User: The target is an HTH araC/xylS-type domain-containing protein from a Flavobacteriaceae bacterium.

Target sequence: MISKSQDVHILSSYDFHKSKNVKDKGRMNKIVQYTMLQFKQNIPLEEISQVVNLSKSGFCRYFKNSMKKNYMEFLYEIRVQYACKLILEKELGIKQISYEAGFNNLSAFSQIFKRLKGVTPNKYRKENSNRYL

Starting binder: SDNLTEEEKLDKLEILLGVLQDMKKRLKELKAKAKANGGKKDDVKEYKDVLEQFDVLAEVFKNMVEKYGMEDAEVTKEFKELLKQ

Predicted starting complex, target first:
Amino acid sequence: MISKSQDVHILSSYDFHKSKNVKDKGRMNKIVQYTMLQFKQNIPLEEISQVVNLSKSGFCRYFKNSMKKNYMEFLYEIRVQYACKLILEKELGIKQISYEAGFNNLSAFSQIFKRLKGVTPNKYRKENSNRYL
Amino acid sequence: SDNLTEEEKLDKLEILLGVLQDMKKRLKELKAKAKANGGKKDDVKEYKDVLEQFDVLAEVFKNMVEKYGMEDAEVTKEFKELLKQ
Repeated sequence: MISKSQDVHILSSYDFHKSKNVKDKGRMNKIVQYTMLQFKQNIPLEEISQVVNLSKSGFCRYFKNSMKKNYMEFLYEIRVQYACKLILEKELGIKQISYEAGFNNLSAFSQIFKRLKGVTPNKYRKENSNRYL
Repeated sequence: SDNLTEEEKLDKLEILLGVLQDMKKRLKELKAKAKANGGKKDDVKEYKDVLEQFDVLAEVFKNMVEKYGMEDAEVTKEFKELLKQ
């Protein structure tokens, strides 16, 4: 009876319950880790849903139920936080930082950044440049 | 997302903490590997890549703690201890 792999729990009556094979922290852990590995690049829903053996609609529902936000919003949070790191550590222009963080165009980046951080990328750099000193 | 219960907020933080804990374990393994192999460039790069991922996710966690007002939660205390390792 044995491993982490899914069992037929009926056959394991002595050892009642193992973690559910399609849920629990293992699946979400894979989703988050894949996202952290790939967030600088395009992540098609087809690709990440297949990583965890779900249809696209099943993935979207699973992620929303677990994280209480849709997957794209989570991805944007990761990308914006990486952009903040670049803004503070690099002398790159805001446009170049947006592409390094995985955004496809500067306008979308600026709107999403302001929505998540409350200020524009340029203002964020200005307000936080003195923290390095 | 705007009317999350306290339990739902804690569940989200616990998910992220679990991933951060796995990353910290991986970082310790990669650091030991790089040291054992004499600091080869590929080993050092892998360590730095995972460290970057850890740092980004850790900041997402901190932002969520601040948004939820969860600075005194047990999950947040565990996170702070993780950062000290």

Every structure and binding effect here comes from computation rather than experiment.

What does mutating the binder's aspartate 22 to serine do to the strength of the complex?

Model: It greatly weakens it, the predictions say. Asp22, on the first helix, grazes the target's Asn29 and Gln33. The variant docks differently, with Ser22 brushing the target's Gln81, so the aspartate may help position the binder.

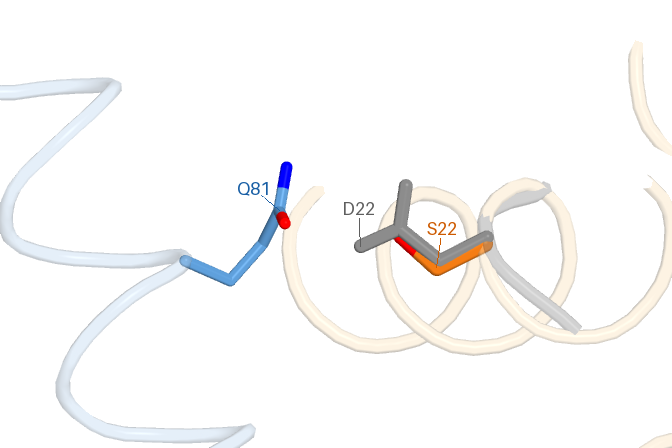
Aspartate 22 to serine near target Gln81, with the old side chain gray, the new orange and the target blue. Here and below, any dashes link polar atoms that lie close in one sampled model; the text goes by what most predictions agree on, which may be fewer bonds.

User: With serine 1 to glycine, does the binder still hold on as well?

Model: No, its predicted hold is far weaker. The pose shifts, but neither residue at this loop position steadily touches the target, so contacts don't explain the loss.

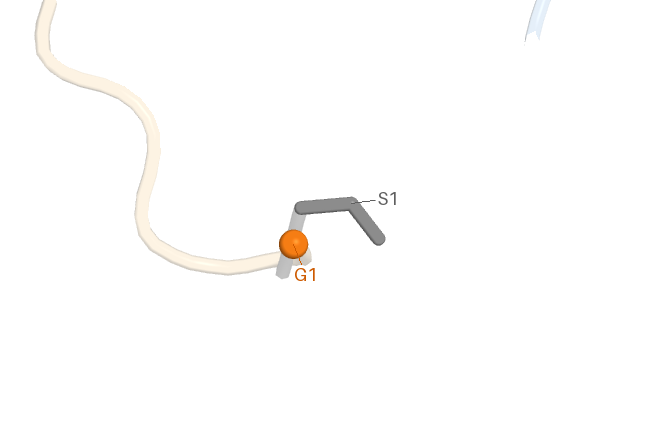
Serine 1 to glycine, with no target residue close enough to draw.

User: If it carried lysine 12 to isoleucine and aspartate 22 to serine, would binding get stronger?

Model: No, it is expected to weaken sharply, with no reliable pose. The binder's Lys12 rests against the target's Met67 and hydrogen-bonds to its backbone, which isoleucine's side chain cannot do. But Ser22 alone is already costly, so isoleucine's share is unclear.

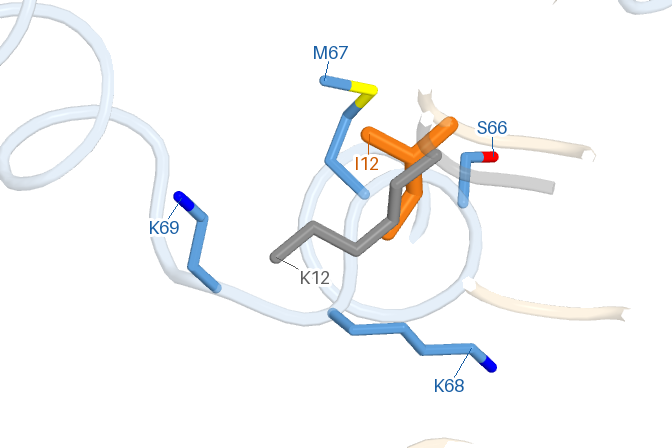
Lysine 12 to isoleucine beside target Ser66, Met67, Lys68 and Lys69.

User: Do glycine 39 to tyrosine and lysine 67 to glutamate make a better binder?

Model: No, a much worse one, as modelled. Neither original residue steadily contacts the target. In a different pose, the loop's Tyr39 meets target Asp7, while the second helix's Glu67 skims target Gln33. Either mutation could be responsible.

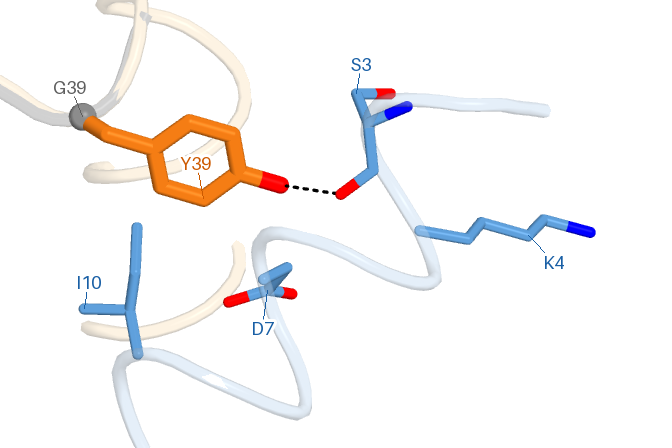
Glycine 39 to tyrosine near target Ser3, Lys4, Asp7 and Ile10.

User: What do glutamate 52 to asparagine and glutamate 59 to tyrosine do to the complex?

Model: They weaken it in the prediction. On the second helix, Asn52 keeps glutamate's contact with target Tyr82 but loses its salt bridge to target Lys40. Tyr59, like Glu59, lies against target Gln81. The lost bridge is a plausible cause, though this step doesn't isolate it.

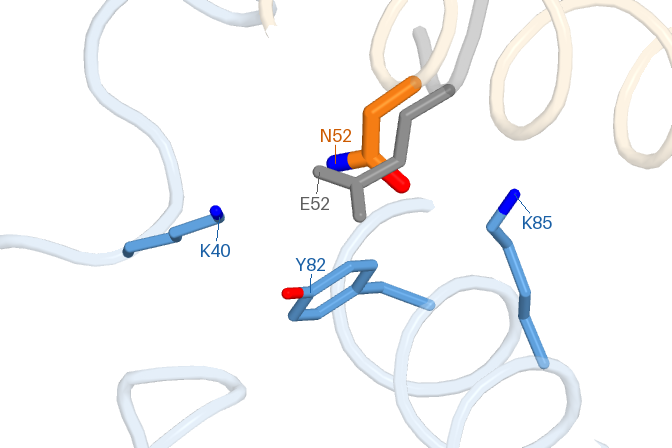
Glutamate 52 to asparagine beside target Lys40, Tyr82 and Lys85.

User: Does the glutamate 52 to lysine variant hold on as well as the incumbent?

Model: No, far less well by prediction, and its placement is uncertain. A positive charge replaces the partner of the target's Lys40, probably turning attraction into repulsion. Both replacements tried here are consistent with a need for an acid.

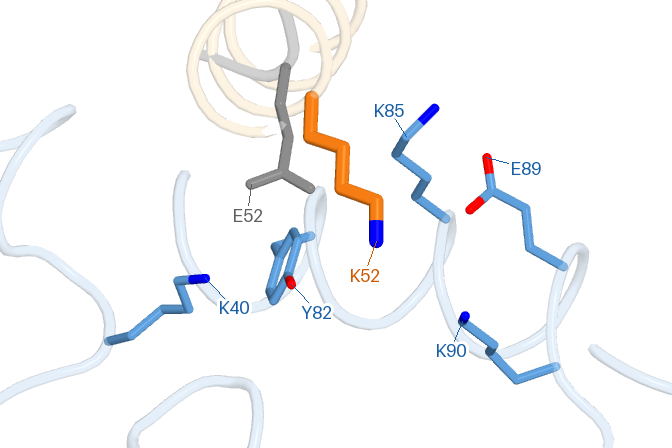
Glutamate 52 to lysine near target Lys40, Tyr82 and Lys85.

User: Would glutamate 59 to glutamine strengthen binding?

Model: Yes, it is predicted to, and this variant becomes the incumbent. Both side chains lie against the target's Gln81. Glutamine keeps the shape without the charge, which may suit a spot where glutamate has no salt bridge.

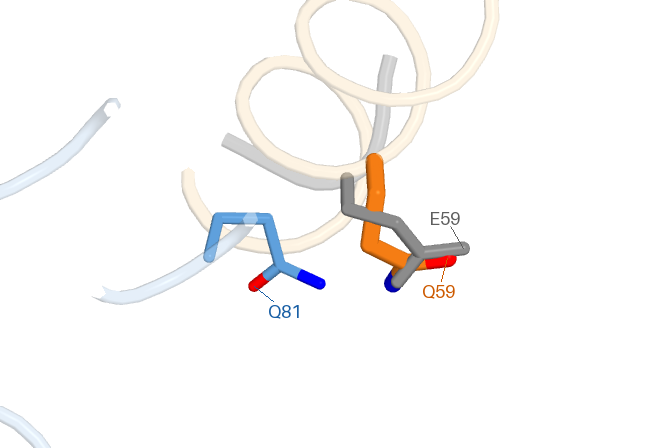
Glutamate 59 to glutamine beside target Gln81.

User: Does aspartate 22 to serine improve this incumbent?

Model: No, the computed result is far worse, with no dependable pose. In the incumbent, Asp22 hydrogen-bonds to the target's Gln33, and the shorter serine may be unable to replace that bond.

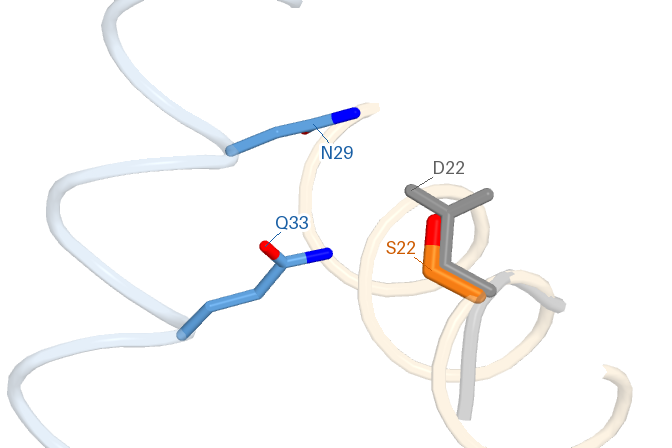
Aspartate 22 to serine near target Asn29 and Gln33.

User: What do valine 19 to alanine and aspartate 22 to serine together do to the complex?

Model: They strengthen it, as modelled, and both join Gln59 in the new incumbent. On the first helix, Val19 touches the target's Asn29, Val32 and Gln33, whereas Ala19 keeps only Val32. Position 22 switches its hydrogen bond from Gln33 to Asn29, and the binder's Ile15 gains contact with target Ser66.

Since serine alone does badly, trimming the valine one helical turn away may let the helix settle where serine finds a partner. Alanine is not tested alone.

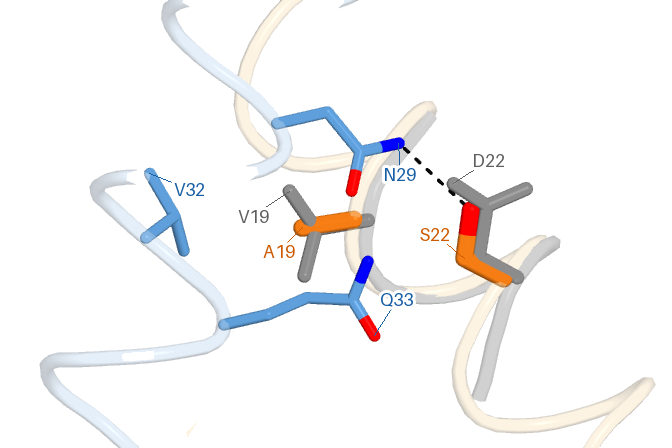
Valine 19 to alanine and aspartate 22 to serine, with target Asn29, Val32 and Gln33.

User: With glutamate 8 to arginine, does the binder hold on as well?

Model: No, its expected grip is much weaker. Glu8, early in the first helix, forms a salt bridge with the target's Lys68. Arginine still touches that lysine, but their like charges presumably repel.

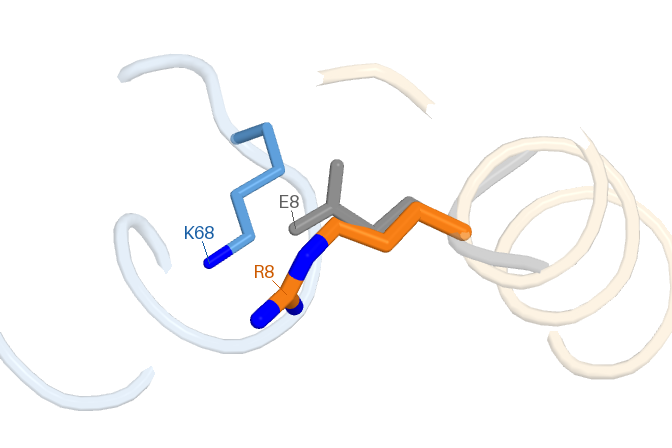
Glutamate 8 to arginine beside target Lys68.

User: If the binder carried valine 56 to histidine, would binding get stronger?

Model: No, it is predicted to fall steeply, leaving no convincing pose. Val56, on the second helix, nestles against the target's Met36, Gln81 and Tyr82. A larger, polar ring probably fits this mostly nonpolar patch poorly.

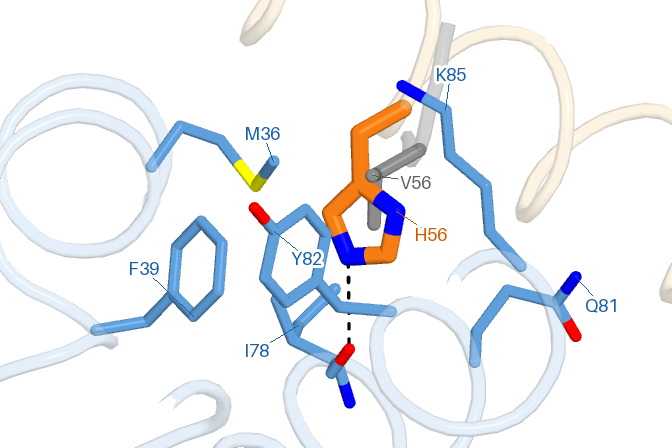
Valine 56 to histidine among target Met36, Phe39, Ile78, Gln81 and Tyr82.

User: Do aspartate 11 to alanine and glutamine 59 to arginine make a better binder?

Model: No, the prediction is about the same, so the incumbent stays. Position 11 has no steady target contact either way, and Arg59 keeps glutamine's contact with target Gln81. The binder's Ala19 gains a backbone hydrogen bond to target Gln33, without evident benefit.

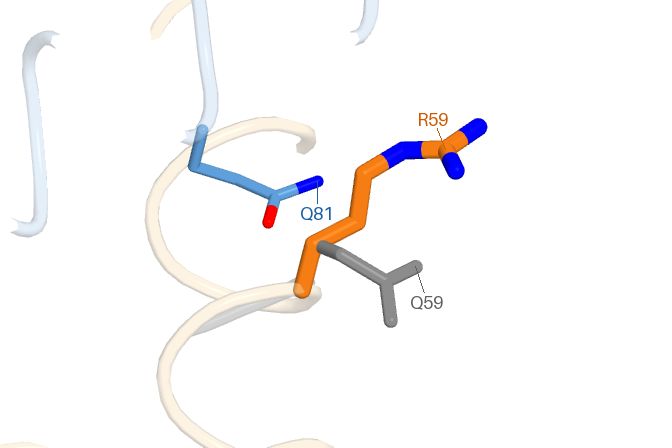
Glutamine 59 to arginine beside target Gln81.

User: What does glutamate 8 to tryptophan do to the complex?

Model: It weakens the modelled complex, though less than arginine does. Tryptophan leans on the target's Lys68 but cannot form the salt bridge. That suggests an order here: negative is best, neutral worse, positive worst.

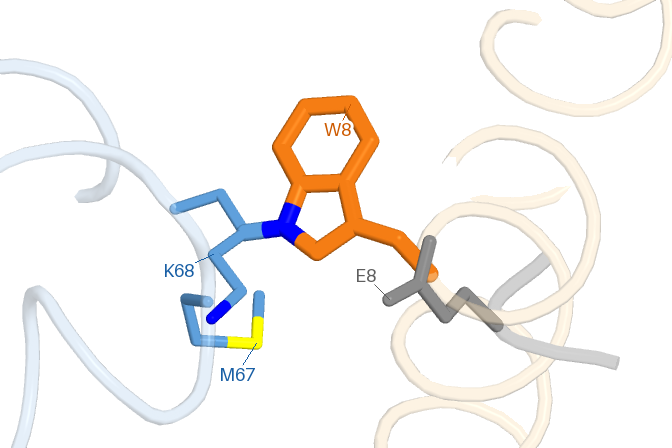
Glutamate 8 to tryptophan beside target Met67 and Lys68.

User: With glutamine 53 to lysine and valine 56 to isoleucine, does it hold on as well?

Model: Yes, about as well by prediction, and the incumbent stands. Lys53, like glutamine, touches target Met36. Ile56 keeps valine's contacts and adds target Phe39. Elsewhere, the binder's Ala19 gains a backbone hydrogen bond to target Gln33, while its Met23 loses Met36. The patch seems to tolerate a slightly larger aliphatic residue.

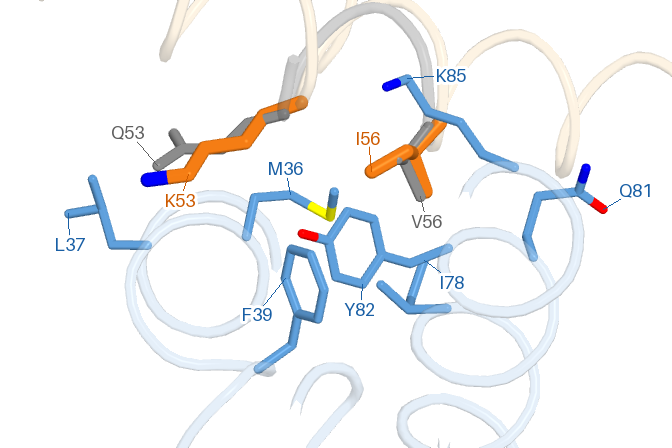
Valine 56 to isoleucine and glutamine 53 to lysine, near target Met36, Phe39 and Tyr82.

User: Would methionine 23 to phenylalanine and glutamine 53 to tyrosine strengthen binding?

Model: No, computed binding drops heavily. Both positions keep touching the target's Met36, with Phe23 adding Gln33 and Tyr53 adding Leu37 and Phe39. However, the binder's Ile15 loses target Ser66. The rings may disturb the helices' fit, though neither can be blamed individually.

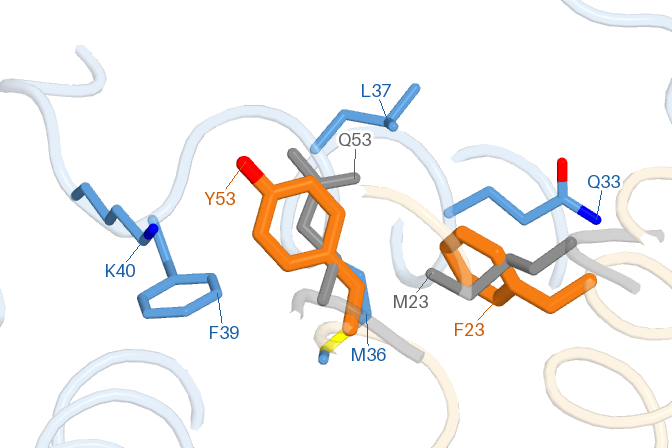
Glutamine 53 to tyrosine and methionine 23 to phenylalanine, near target Gln33, Met36, Leu37 and Phe39.

User: Do leucine 4 to tryptophan and asparagine 63 to serine make a better binder?

Model: No, a far worse one in the predictions, with no trustworthy pose. Leu4, in a loop, rests on target Lys68, and Asn63, on the second helix, hydrogen-bonds to target Gln81. Tryptophan may be too bulky, serine too short, or both.

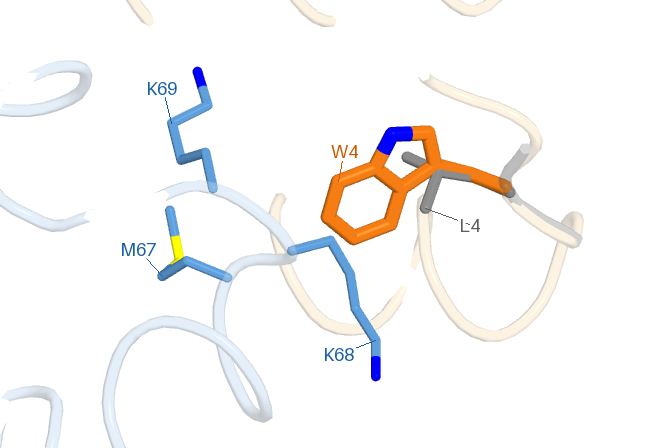
Leucine 4 to tryptophan near target Met67, Lys68 and Lys69.

User: What does alanine 19 to glycine do to the complex?

Model: Nothing notable is predicted, so alanine stays. Gly19 gives up contact with target Val32, as does the binder's Leu57, but forms a backbone hydrogen bond to target Gln33. These changes may offset each other.

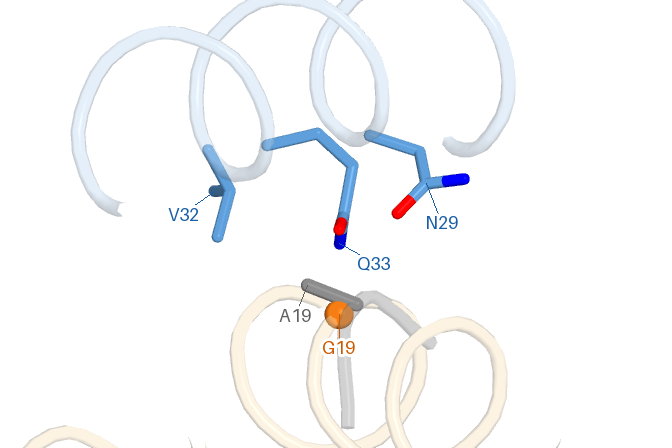
Alanine 19 to glycine beside target Asn29, Val32 and Gln33.

User: With glutamate 14 to tyrosine and methionine 23 to isoleucine, does it hold on as well?

Model: No, the expected hold is much poorer, and the pose is unresolved. Glu14 only grazes target Lys25, while Met23 lies against target Met36. Branched isoleucine may fit less well than flexible methionine, but the tyrosine could also be responsible.

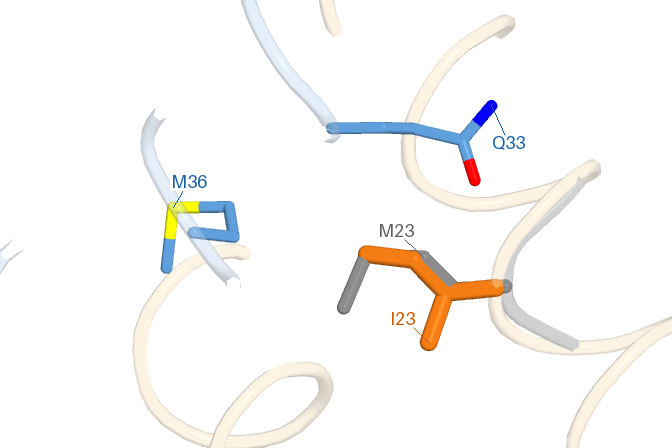
Methionine 23 to isoleucine near target Gln33 and Met36.

User: Which design is best overall?

Model: The incumbent with valine 19 to alanine, aspartate 22 to serine and glutamate 59 to glutamine. It has a confidently modelled interface and is predicted to bind far better than the start.

Final sequence: SDNLTEEEKLDKLEILLGALQSMKKRLKELKAKAKANGGKKDDVKEYKDVLEQFDVLAQVFKNMVEKYGMEDAEVTKEFKELLKQ

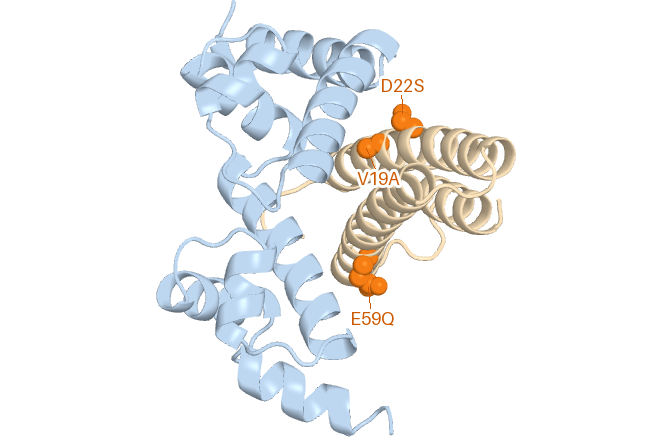
The final complex, target pale blue and binder pale orange, with mutated side chains as orange spheres.

User: What does this target want from a binder?

Model: The predictions favor acids at binder positions 8 and 52, pairing with target Lys68 and Lys40. Between them lies nonpolar packing: the binder's Ile15, Leu16, Met23, Leu57 and Val60 cover the target's Met28, Met67, Phe74, Met36, Val32 and Ile78, though most of these binder residues go unmutated. Position 56 suits valine, and apparently isoleucine.

Near target Asn29 and Val32, they favor serine at 22 together with alanine or glycine at 19. Facing target Gln81, glutamine beats glutamate at 59. The hydrogen bonds from the binder's Lys12 and Asn63 look worth keeping, although neither is tested alone.

They disfavor positive charge at 8 or 52, tryptophan at 8, histidine at 56, aromatic rings at 23 and 53 together, and Ser22 while Val19 remains.